# Editing a nanobody against an Aeromicrobium DUF4439 protein

The target is a DUF4439 domain-containing protein from Aeromicrobium, and the binder is a 120-residue nanobody.

Target sequence: MNESEALRWRIWLELELEAVWLYPVIGARFDALHAAATAAHEEHSDLRDALVSVLADADIEPPGPLVSYEVGDLDSVEDAQDVAAGLEQRLCASIAALTGEVDGEERERVVRELRATAVRAASWGAAPQPFPGLG

Starting nanobody: QLQLVETGGGLVKPGGSLRLSCVVSGFSISTSFMAWVRQAPGKELEWVSDINQAENSIYYADSVKGRFTISTDNAKNTLYLQMSSLKPEDTAVYYCARFVFSPDDFESYWGQGTQVTVSS

Predicted starting complex, target first:
Amino acid sequence: MNESEALRWRIWLELELEAVWLYPVIGARFDALHAAATAAHEEHSDLRDALVSVLADADIEPPGPLVSYEVGDLDSVEDAQDVAAGLEQRLCASIAALTGEVDGEERERVVRELRATAVRAASWGAAPQPFPGLG
Amino acid sequence: QLQLVETGGGLVKPGGSLRLSCVVSGFSISTSFMAWVRQAPGKELEWVSDINQAENSIYYADSVKGRFTISTDNAKNTLYLQMSSLKPEDTAVYYCARFVFSPDDFESYWGQGTQVTVSS
């Protein structure tokens, strides 16, 4: 694994660690988002574990979580949706960048996760609403 | 102005077939990563299929593999989903989507969706 690829795996894992922190906070604060936040937390926890294994298998020290993250306002359901959607969009960009560094079966796994993340971003409202092509 | 418009949905009996169409404007599907994504009642969005002509790649979810076929008509700037052997669990709103990847950005564009109902 070269330095460019390793950097992309690390950036992805750092964002997953932020997601693992964020979603329990959202779920605890907003009953309306509890089910969606719980599901997202489980998915990101699995991804965190998988990425830790990828880096460990390459003899690369995985980054650890921060104590907390600066994510902006979480004062309303709309704030929480915007924060979550923004994080999923940053994850999409990071995962998409990694697809250029990997090939074969590894690339297929990364693109599968990109698809899942793109769907999650849309579900939290990251894309322009269900009709993004309408001006 | 960029637009994606899905058509072809409707009511069909189990075992039946439908062909969905997505007519796009404002960009060319021949150079785009295009997808079909669906949402069943009360369920999360589910990725169904995608096509990336620049990389000569096609993907199908396991739930639809062998029953659905994604295709394009570049001259008409139209994406298709041919659905056969339809099951009640295929009942959903089907969205056409375009994805744009770059190293520091990710954009998605979605149509309004078309309803597919598979019922006796």
């Amino acid at each position: 694994m070269n330095e460019s690829e390793a950097l992309r795996w690390r950036i992805w894992l750092e964002l997953e660690l932020e997601a693992v922190w964020l979603y329990p906070v959202i779920g605890a604060r907003f009953d309306a988002l509890h089910a969606a936040a719980t599901a997202a937390h489980e998915e990101h926890s699995d991804l965190r574990d998988a990425l830790v294994s990828v880096l460990a298998d390459a003899d690369i020290e995985p980054p650890g979580p921060l104590v907390s993250y600066e994510v902006g306002d979480l004062d309303s359901v709309e704030d929480a949706q915007d924060v979550a959607a923004g994080l999923e969009q940053r994850l999409c960009a990071s995962i998409a960048a990694l697809t250029g560094e990997v090939d074969g079966e590894e690339r297929e796994r990364v693109v599968r996760e990109l698809r899942a993340t793109a769907v999650r971003a849309a579900s939290w409202g990251a894309a322009p609403q269900p009709f993004p092509g309408l001006g | 102005q960029l637009q994606l418009v899905e058509t072809g949905g409707g009511l069909v009996k189990p075992g039946g077939s439908l062909r969905l169409s997505c007519v796009v404007s404002g960009f060319s599907i021949s150079t785009s990563f295009m997808a079909w994504v669906r949402q069943a009642p009360g369920k999360e969005l589910e990725w169904v299929s995608d096509i990336n002509q620049a990389e000569n790649s096609i993907y199908y979810a396991d739930s639809v593999k062998g029953r659905f076929t994604i295709s394009t008509d570049n001259a008409k700037n139209t994406l298709y989903l041919q659905m056969s052997s339809l099951k009640p669990e295929d009942t959903a709103v089907y969205y056409c989507a375009r994805f744009v990847f770059s190293p520091d950005d990710f954009e998605s564009y979605w149509g309004q969706g078309t309803q597919v109902t598979v019922s006796s």

The site is mostly helical. It includes target residues Q89, C92, A93 and A96, a stretch from R107 to S123 that mixes arginines with nonpolar side chains, and the loop that follows. Numbering runs sequentially along each chain, with no antibody scheme.

All structures and binding effects here come from computation rather than measurement. Each step edits the parent sequence, meaning the best nanobody so far, and is compared with it.

## Step 1: F99Y and D105N

In CDR3, F99 rests on target A118, while D105 grazes target A93. What happens when the first gains a hydroxyl and the second loses its charge?

Prediction: The variant ranks lower and is dropped. Y99 and N105 touch the same residues as before, so the contacts do not explain the decline.

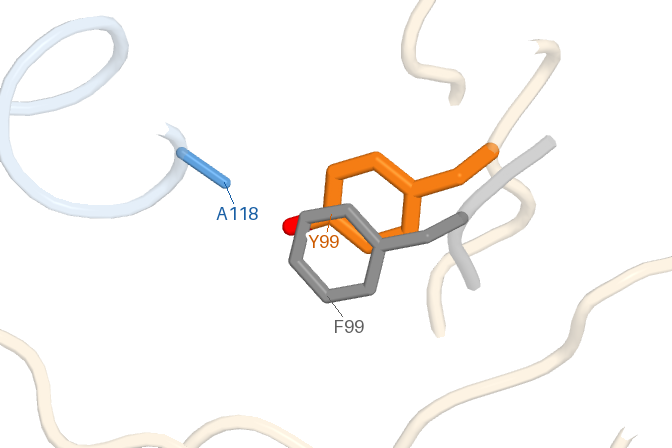
F99Y beside target A118, with the old side chain in gray, the new one in orange and the target in blue. Only one of the repeated predictions is pictured each time, with dashes for its possible hydrogen bonds; only those that persist from model to model count as bonds in the text.

## Step 2: E55S

E55, in CDR2, forms a salt bridge with target R107. How does a short, neutral serine compare?

Prediction: Computed binding is about the same, and the parent sequence stays. S55 has no stable contact, which suggests the bridge adds little, perhaps because water competes for both charges.

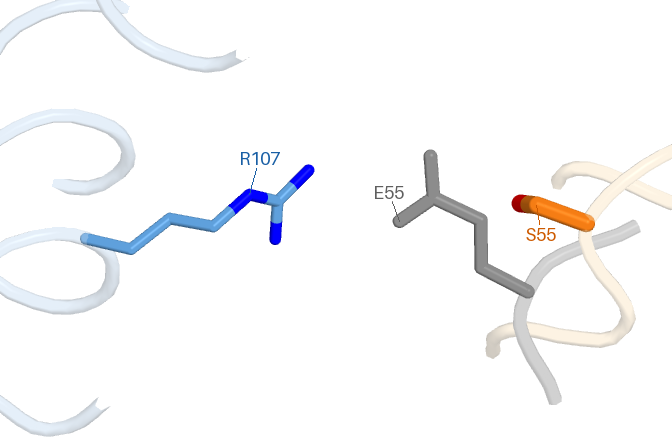
E55S beside target R107.

## Step 3: Y59Q and P103E

Y59 in CDR2 lies against target R115, and P103 in CDR3 skims target R8, A93 and A97. What do glutamine and glutamate do here?

Prediction: The pair underperforms in silico and is set aside. Q59 still meets target R115 and E103 forms a salt bridge with target R8, but the nanobody shifts on the site. The new charge pair may not repay the loss of the tyrosine ring or proline's rigidity.

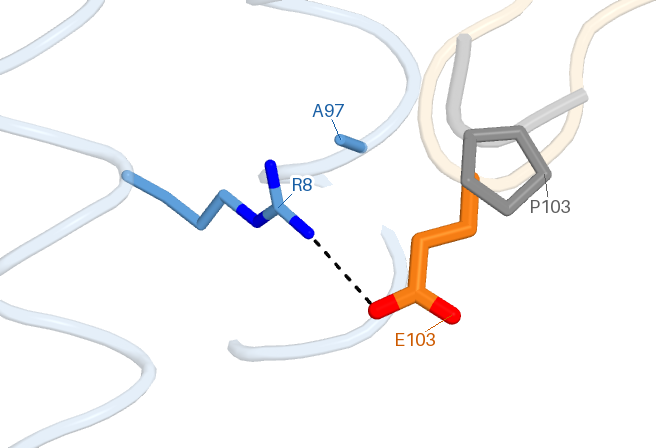
P103E with target R8 and A97.

## Step 4: F33W

F33, in CDR1, has no consistent contact with the target. Does a larger aromatic side chain change anything?

Prediction: Computed binding goes up, and F33W joins the parent sequence. W33 settles against target L114 and R115. The indole probably spans a gap that phenylalanine cannot, covering leucine and offering a flat face to arginine.

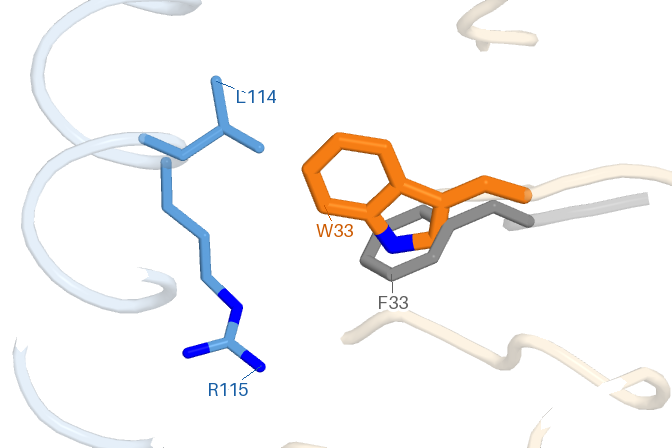
F33W with target L114 and R115.

## Step 5: F101I and P103V

In the current CDR3, F101 sits on target A96 and P103 has no lasting contact. How do branched aliphatic residues fare in their place?

Prediction: This is a better predicted binder, so both edits carry forward. I101 still touches target A96, and V103 finds no regular partner. The contacts leave the gain unexplained, and neither edit can be credited alone.

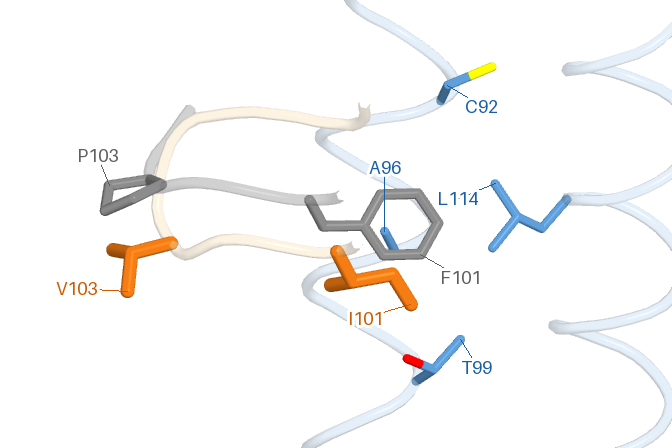
F101I and P103V with target C92, A96, T99 and L114.

## Step 6: D105L and S108M

D105 brushes target Q89 and A93, and S108, also in CDR3, just reaches target A126. What if both become hydrophobic?

Prediction: The design ranks lower, and neither edit is kept. M108 reaches target A118, while L105 only grazes target A93. One possible cost is a leucine left with little surface to bury against; another is methionine crowding its neighbors.

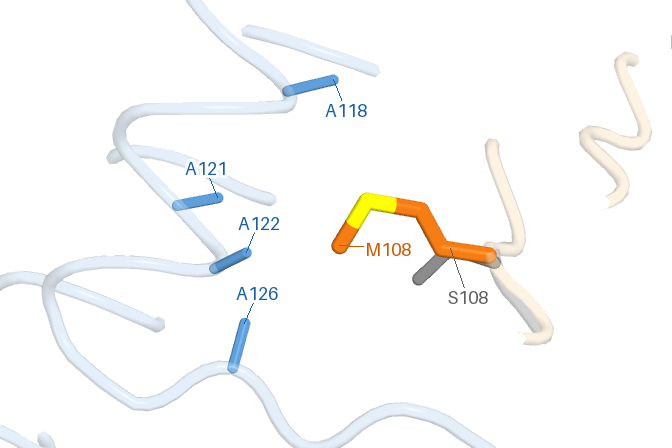
S108M with target A118, A121, A122 and A126.

## Step 7: W33F and D105Y

W33 now leans on target L114, and D105 lightly touches target Q89 and A93. What follows from restoring phenylalanine at 33 and placing tyrosine at 105?

Prediction: Computed binding falls sharply, so the parent sequence stands. F33 loses hold of the target, Y105 only skims target A93, and the pose moves. Binder F106 also loses its contact with target L114 and its backbone hydrogen bond to target Q89. Given step 4, removing the indole is a likely contributor.

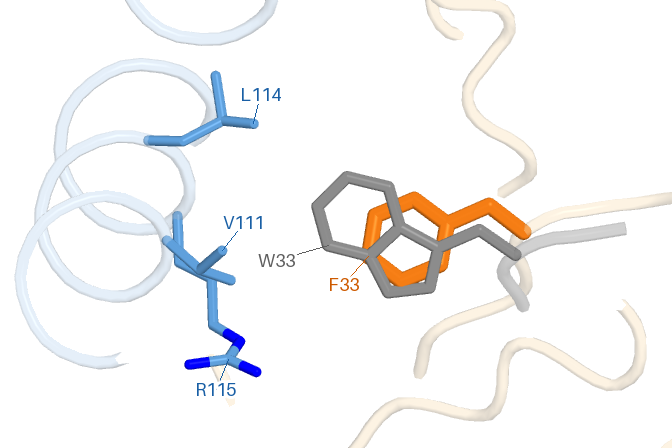
W33F with target V111, L114 and R115.

## Step 8: Y59D and D104G

Y59 rests against target R115, while D104 in CDR3 makes only glancing contact with target A93. What is the effect of aspartate at 59 and glycine at 104?

Prediction: The variant outperforms in silico and becomes the parent sequence. D59 forms a salt bridge with target R115, which also pairs with binder D50. W33 adds contacts with target V111 and R115, and framework V37 meets target V119, though F106 leaves target A93.

Matching the arginine's charge is a plausible reason. G104 still hardly touches the target, but its flexibility or lack of charge could also help.

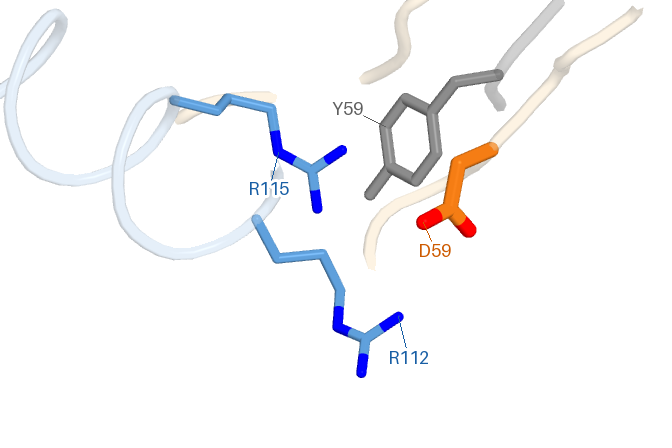
Y59D with target R112 and R115.

## Step 9: W33L and M34V

W33 covers target V111, L114 and R115, while its neighbor M34 has no stable contact. How does CDR1 respond to leucine and valine?

Prediction: The result is a much poorer predicted binder and is discarded. Neither new residue engages the target, and F106 loses its contact with target A96 and its hydrogen bond to target Q89. Leucine, like phenylalanine, seems too short for position 33, although M34V may share the blame.

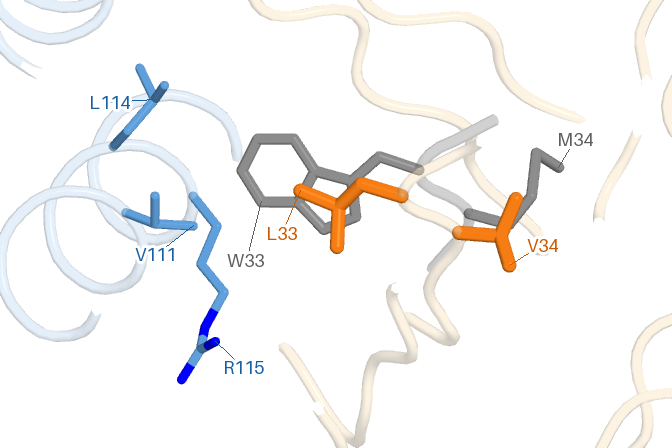
W33L and M34V with target V111, L114 and R115.

## Step 10: E55T and D59W

E55 and D59 form salt bridges with target R107 and R115, respectively. What happens when threonine and tryptophan replace these acids?

Prediction: The pair ranks far lower and is not kept. T55 has no steady partner, and W59 lies against target R115. As the pose changes, W33 slips off target V111 and R115, and W47 replaces V37 against target V119. Since losing the bridge at 55 makes little difference in step 2, position 59 is the likelier cause.

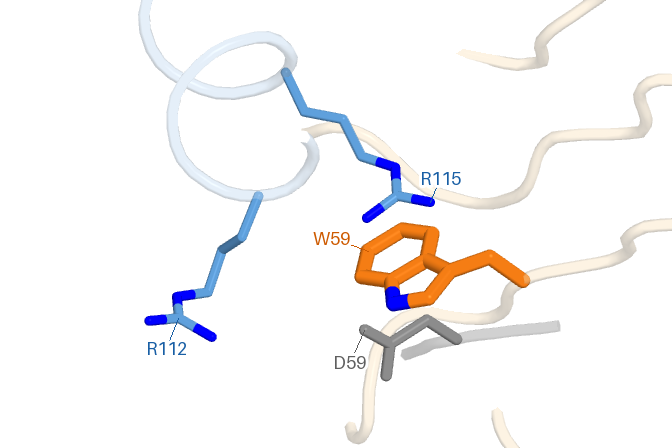
D59W with target R112 and R115.

## Step 11: W33L and D59Y

W33 spans target V111, L114 and R115, and D59 pairs with that same arginine. How do leucine at 33 and the original tyrosine at 59 compare?

Prediction: Computed binding goes down steeply, leaving the parent sequence unchanged. L33 loses touch with the target, and Y59 contacts target R115 without a salt bridge. Binder V37, L45 and F99 lose contacts too. The edits probably remove both the shape match and part of the charge match around this arginine.

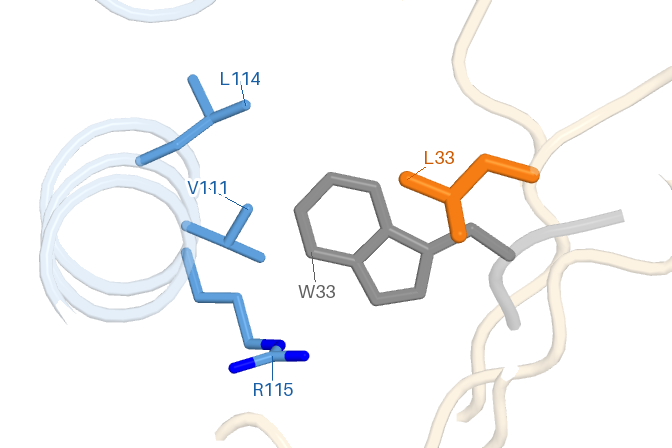
W33L with target V111, L114 and R115.

## Step 12: S108W

S108 now sits just within reach of target loop residues A127 and P128. What does a bulky tryptophan do there?

Prediction: It underperforms by a wide margin in silico, so serine stays. W108 presses on target A121, A126 and P128, but F99 loses target A118 and F106 loses its hydrogen bond to target Q89. The ring appears to make its own contacts at the expense of more useful ones.

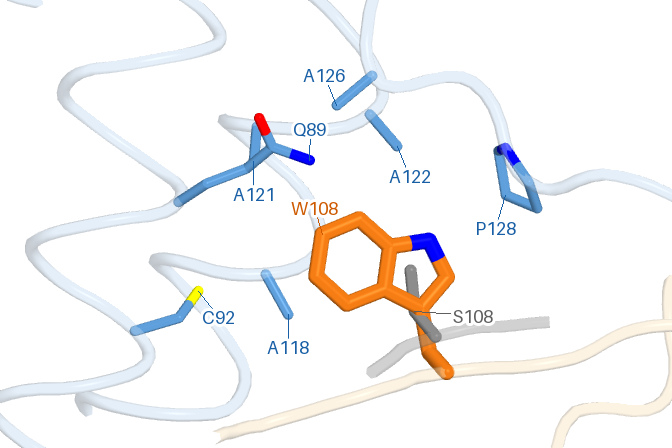
S108W with target Q89, C92, A118, A121, A122, A126 and P128.

## Step 13: D59Q and S108M

D59 pairs with target R115, and S108 grazes target A127 and P128. What comes of a neutral amide at 59 and a flexible methionine at 108?

Prediction: This design ranks much lower and is dropped. Q59 only brushes target R115, while M108 contacts target A118. Framework V37 and L45 lose target V119 and S123, and the F106 hydrogen bond disappears. Lost charge pairing and added bulk could both contribute, in line with earlier steps.

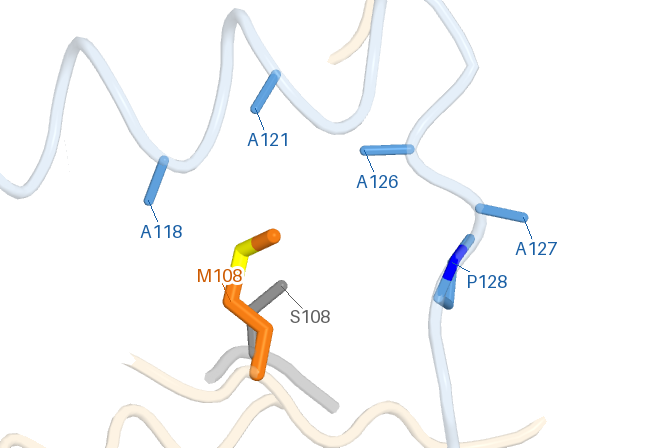
S108M with target A118, A121, A126, A127 and P128.

## Step 14: F106Y and Y109N

In CDR3, F106 nestles among target C92, A96, L114 and A118, with its backbone hydrogen-bonded to target Q89. Y109 rests on target Q129. What if 106 gains a hydroxyl and 109 becomes asparagine?

Prediction: Computed binding drops heavily, and both edits are rejected. Y106 hydrogen-bonds to the backbone of target A118 but gives up target A96, L114 and the bond to Q89. N109 has no stable contact. The nanobody repositions, gaining framework contacts with target P128 and P132. The hydroxyl may pull the ring out of its nonpolar seat, though losing Y109 could matter as well.

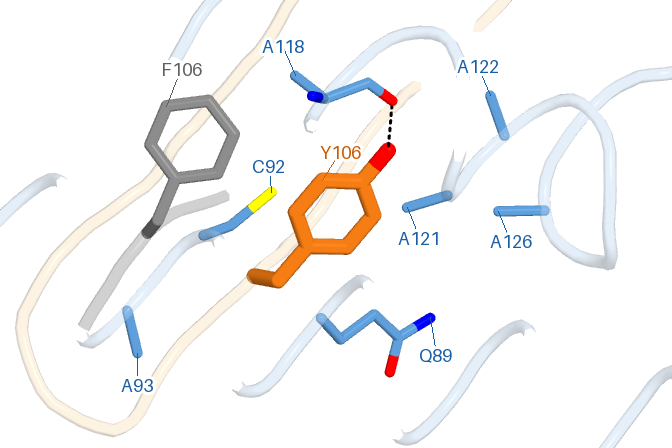
F106Y with target Q89, C92, A93, A118, A121, A122 and A126.

## Step 15: I101M and F106M

I101 touches target A96 and L114, which F106 also covers along with target C92 and A118. How do methionines fare on this patch?

Prediction: They make a poorer predicted binder and are not retained. M101 meets target T99 and L114. M106 keeps most of the ring's partners but lacks the hydrogen bond to target Q89. Neither covers target A96, and W33 loses target L114. Flexible chains probably fit here less snugly than the stiffer originals.

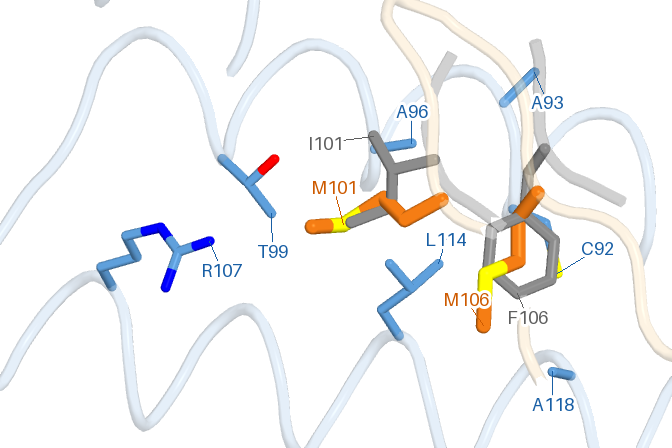
F106M and I101M with target C92, A93, A96, T99, R107, L114 and A118.

## Step 16: I101Y

I101 lies against target A96 and L114. What changes with a longer aromatic side chain that has a polar tip?

Prediction: The variant ranks lower, so isoleucine remains. Y101 keeps those partners, adds target T99 and hydrogen-bonds to target R107, but F106 loses target A96. The larger ring may displace its neighbor, at a cost the new contacts do not cover.

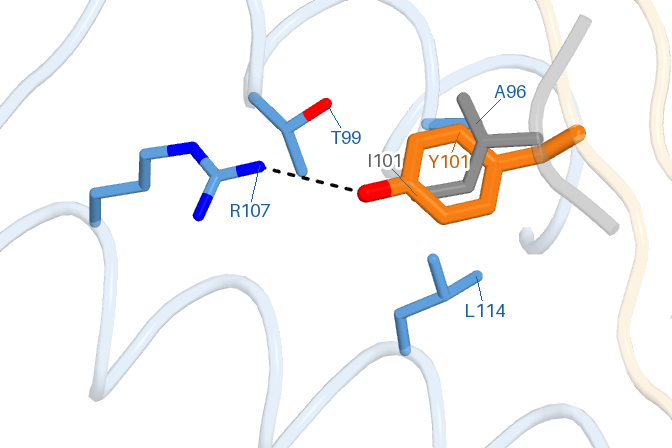
I101Y with target A96, T99, R107 and L114.

## Step 17: F99L and F106G

F99 contacts target A118. F106 covers target C92, A96, L114 and A118 and bonds through its backbone to target Q89. What happens when leucine and glycine replace these rings?

Prediction: The design underperforms severely in silico and is discarded. L99 touches target A118 and V119, but G106 only grazes target Q89. The pose moves, rearranging contacts in CDR1, CDR2 and the framework. Emptying the space filled by F106 is probably the main cost, although this step does not isolate it.

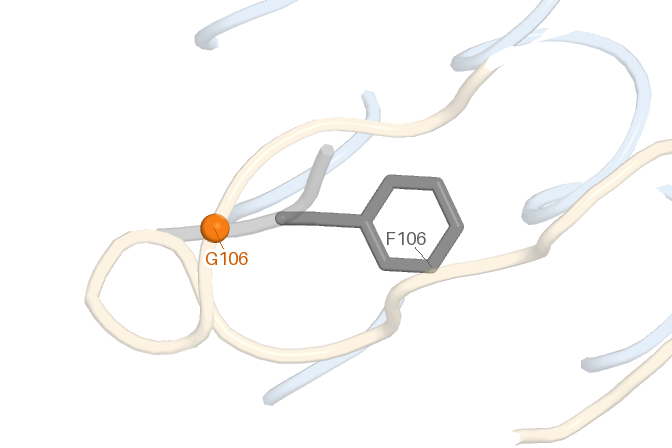
F106G, with the old binder laid onto the new pose.

## The resulting design

The best design comes from step 8 and carries F33W, Y59D, F101I, P103V and D104G. It ranks far higher than the starting nanobody, and its interface is predicted with confidence.

Final nanobody: QLQLVETGGGLVKPGGSLRLSCVVSGFSISTSWMAWVRQAPGKELEWVSDINQAENSIDYADSVKGRFTISTDNAKNTLYLQMSSLKPEDTAVYYCARFVISVGDFESYWGQGTQVTVSS

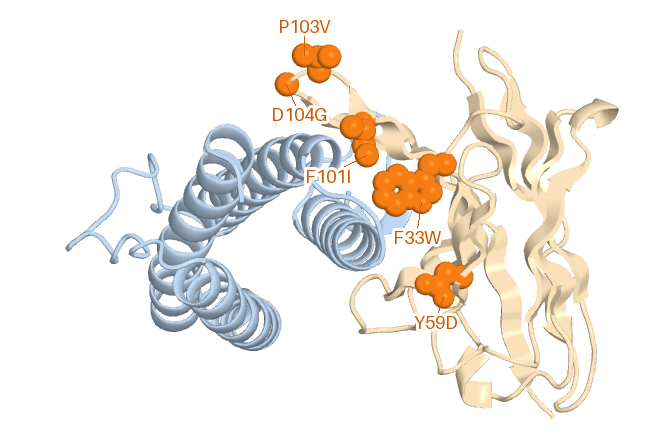
The final complex, with the target in pale blue, the binder in pale orange and side chains that differ from the start as orange spheres.

## What this target wants from a binder

Around target R115, the predictions favor a broad aromatic surface together with negative charge. Binder W33 reaches target V111, L114 and R115, where phenylalanine and leucine fall short, and it is the only improvement traced to a single edit. Binder D50 and D59 pair with the arginine, and every design that replaces D59 ranks far lower, though always with another edit present. The bridge from E55 to target R107 appears dispensable.

On the nonpolar patch formed by target C92, A96, L114 and A118, the models favor binder F99, I101 and F106. Framework V37, L45 and W110 extend the packing over target V119, A122 and S123.

The predictions argue for keeping binder position 108 small and against tyrosine at 101. Paired edits also caution against replacing D105 or making 106 polar, flexible or tiny. Above all, they disfavor new contacts that unsettle the packing of W33 or F106.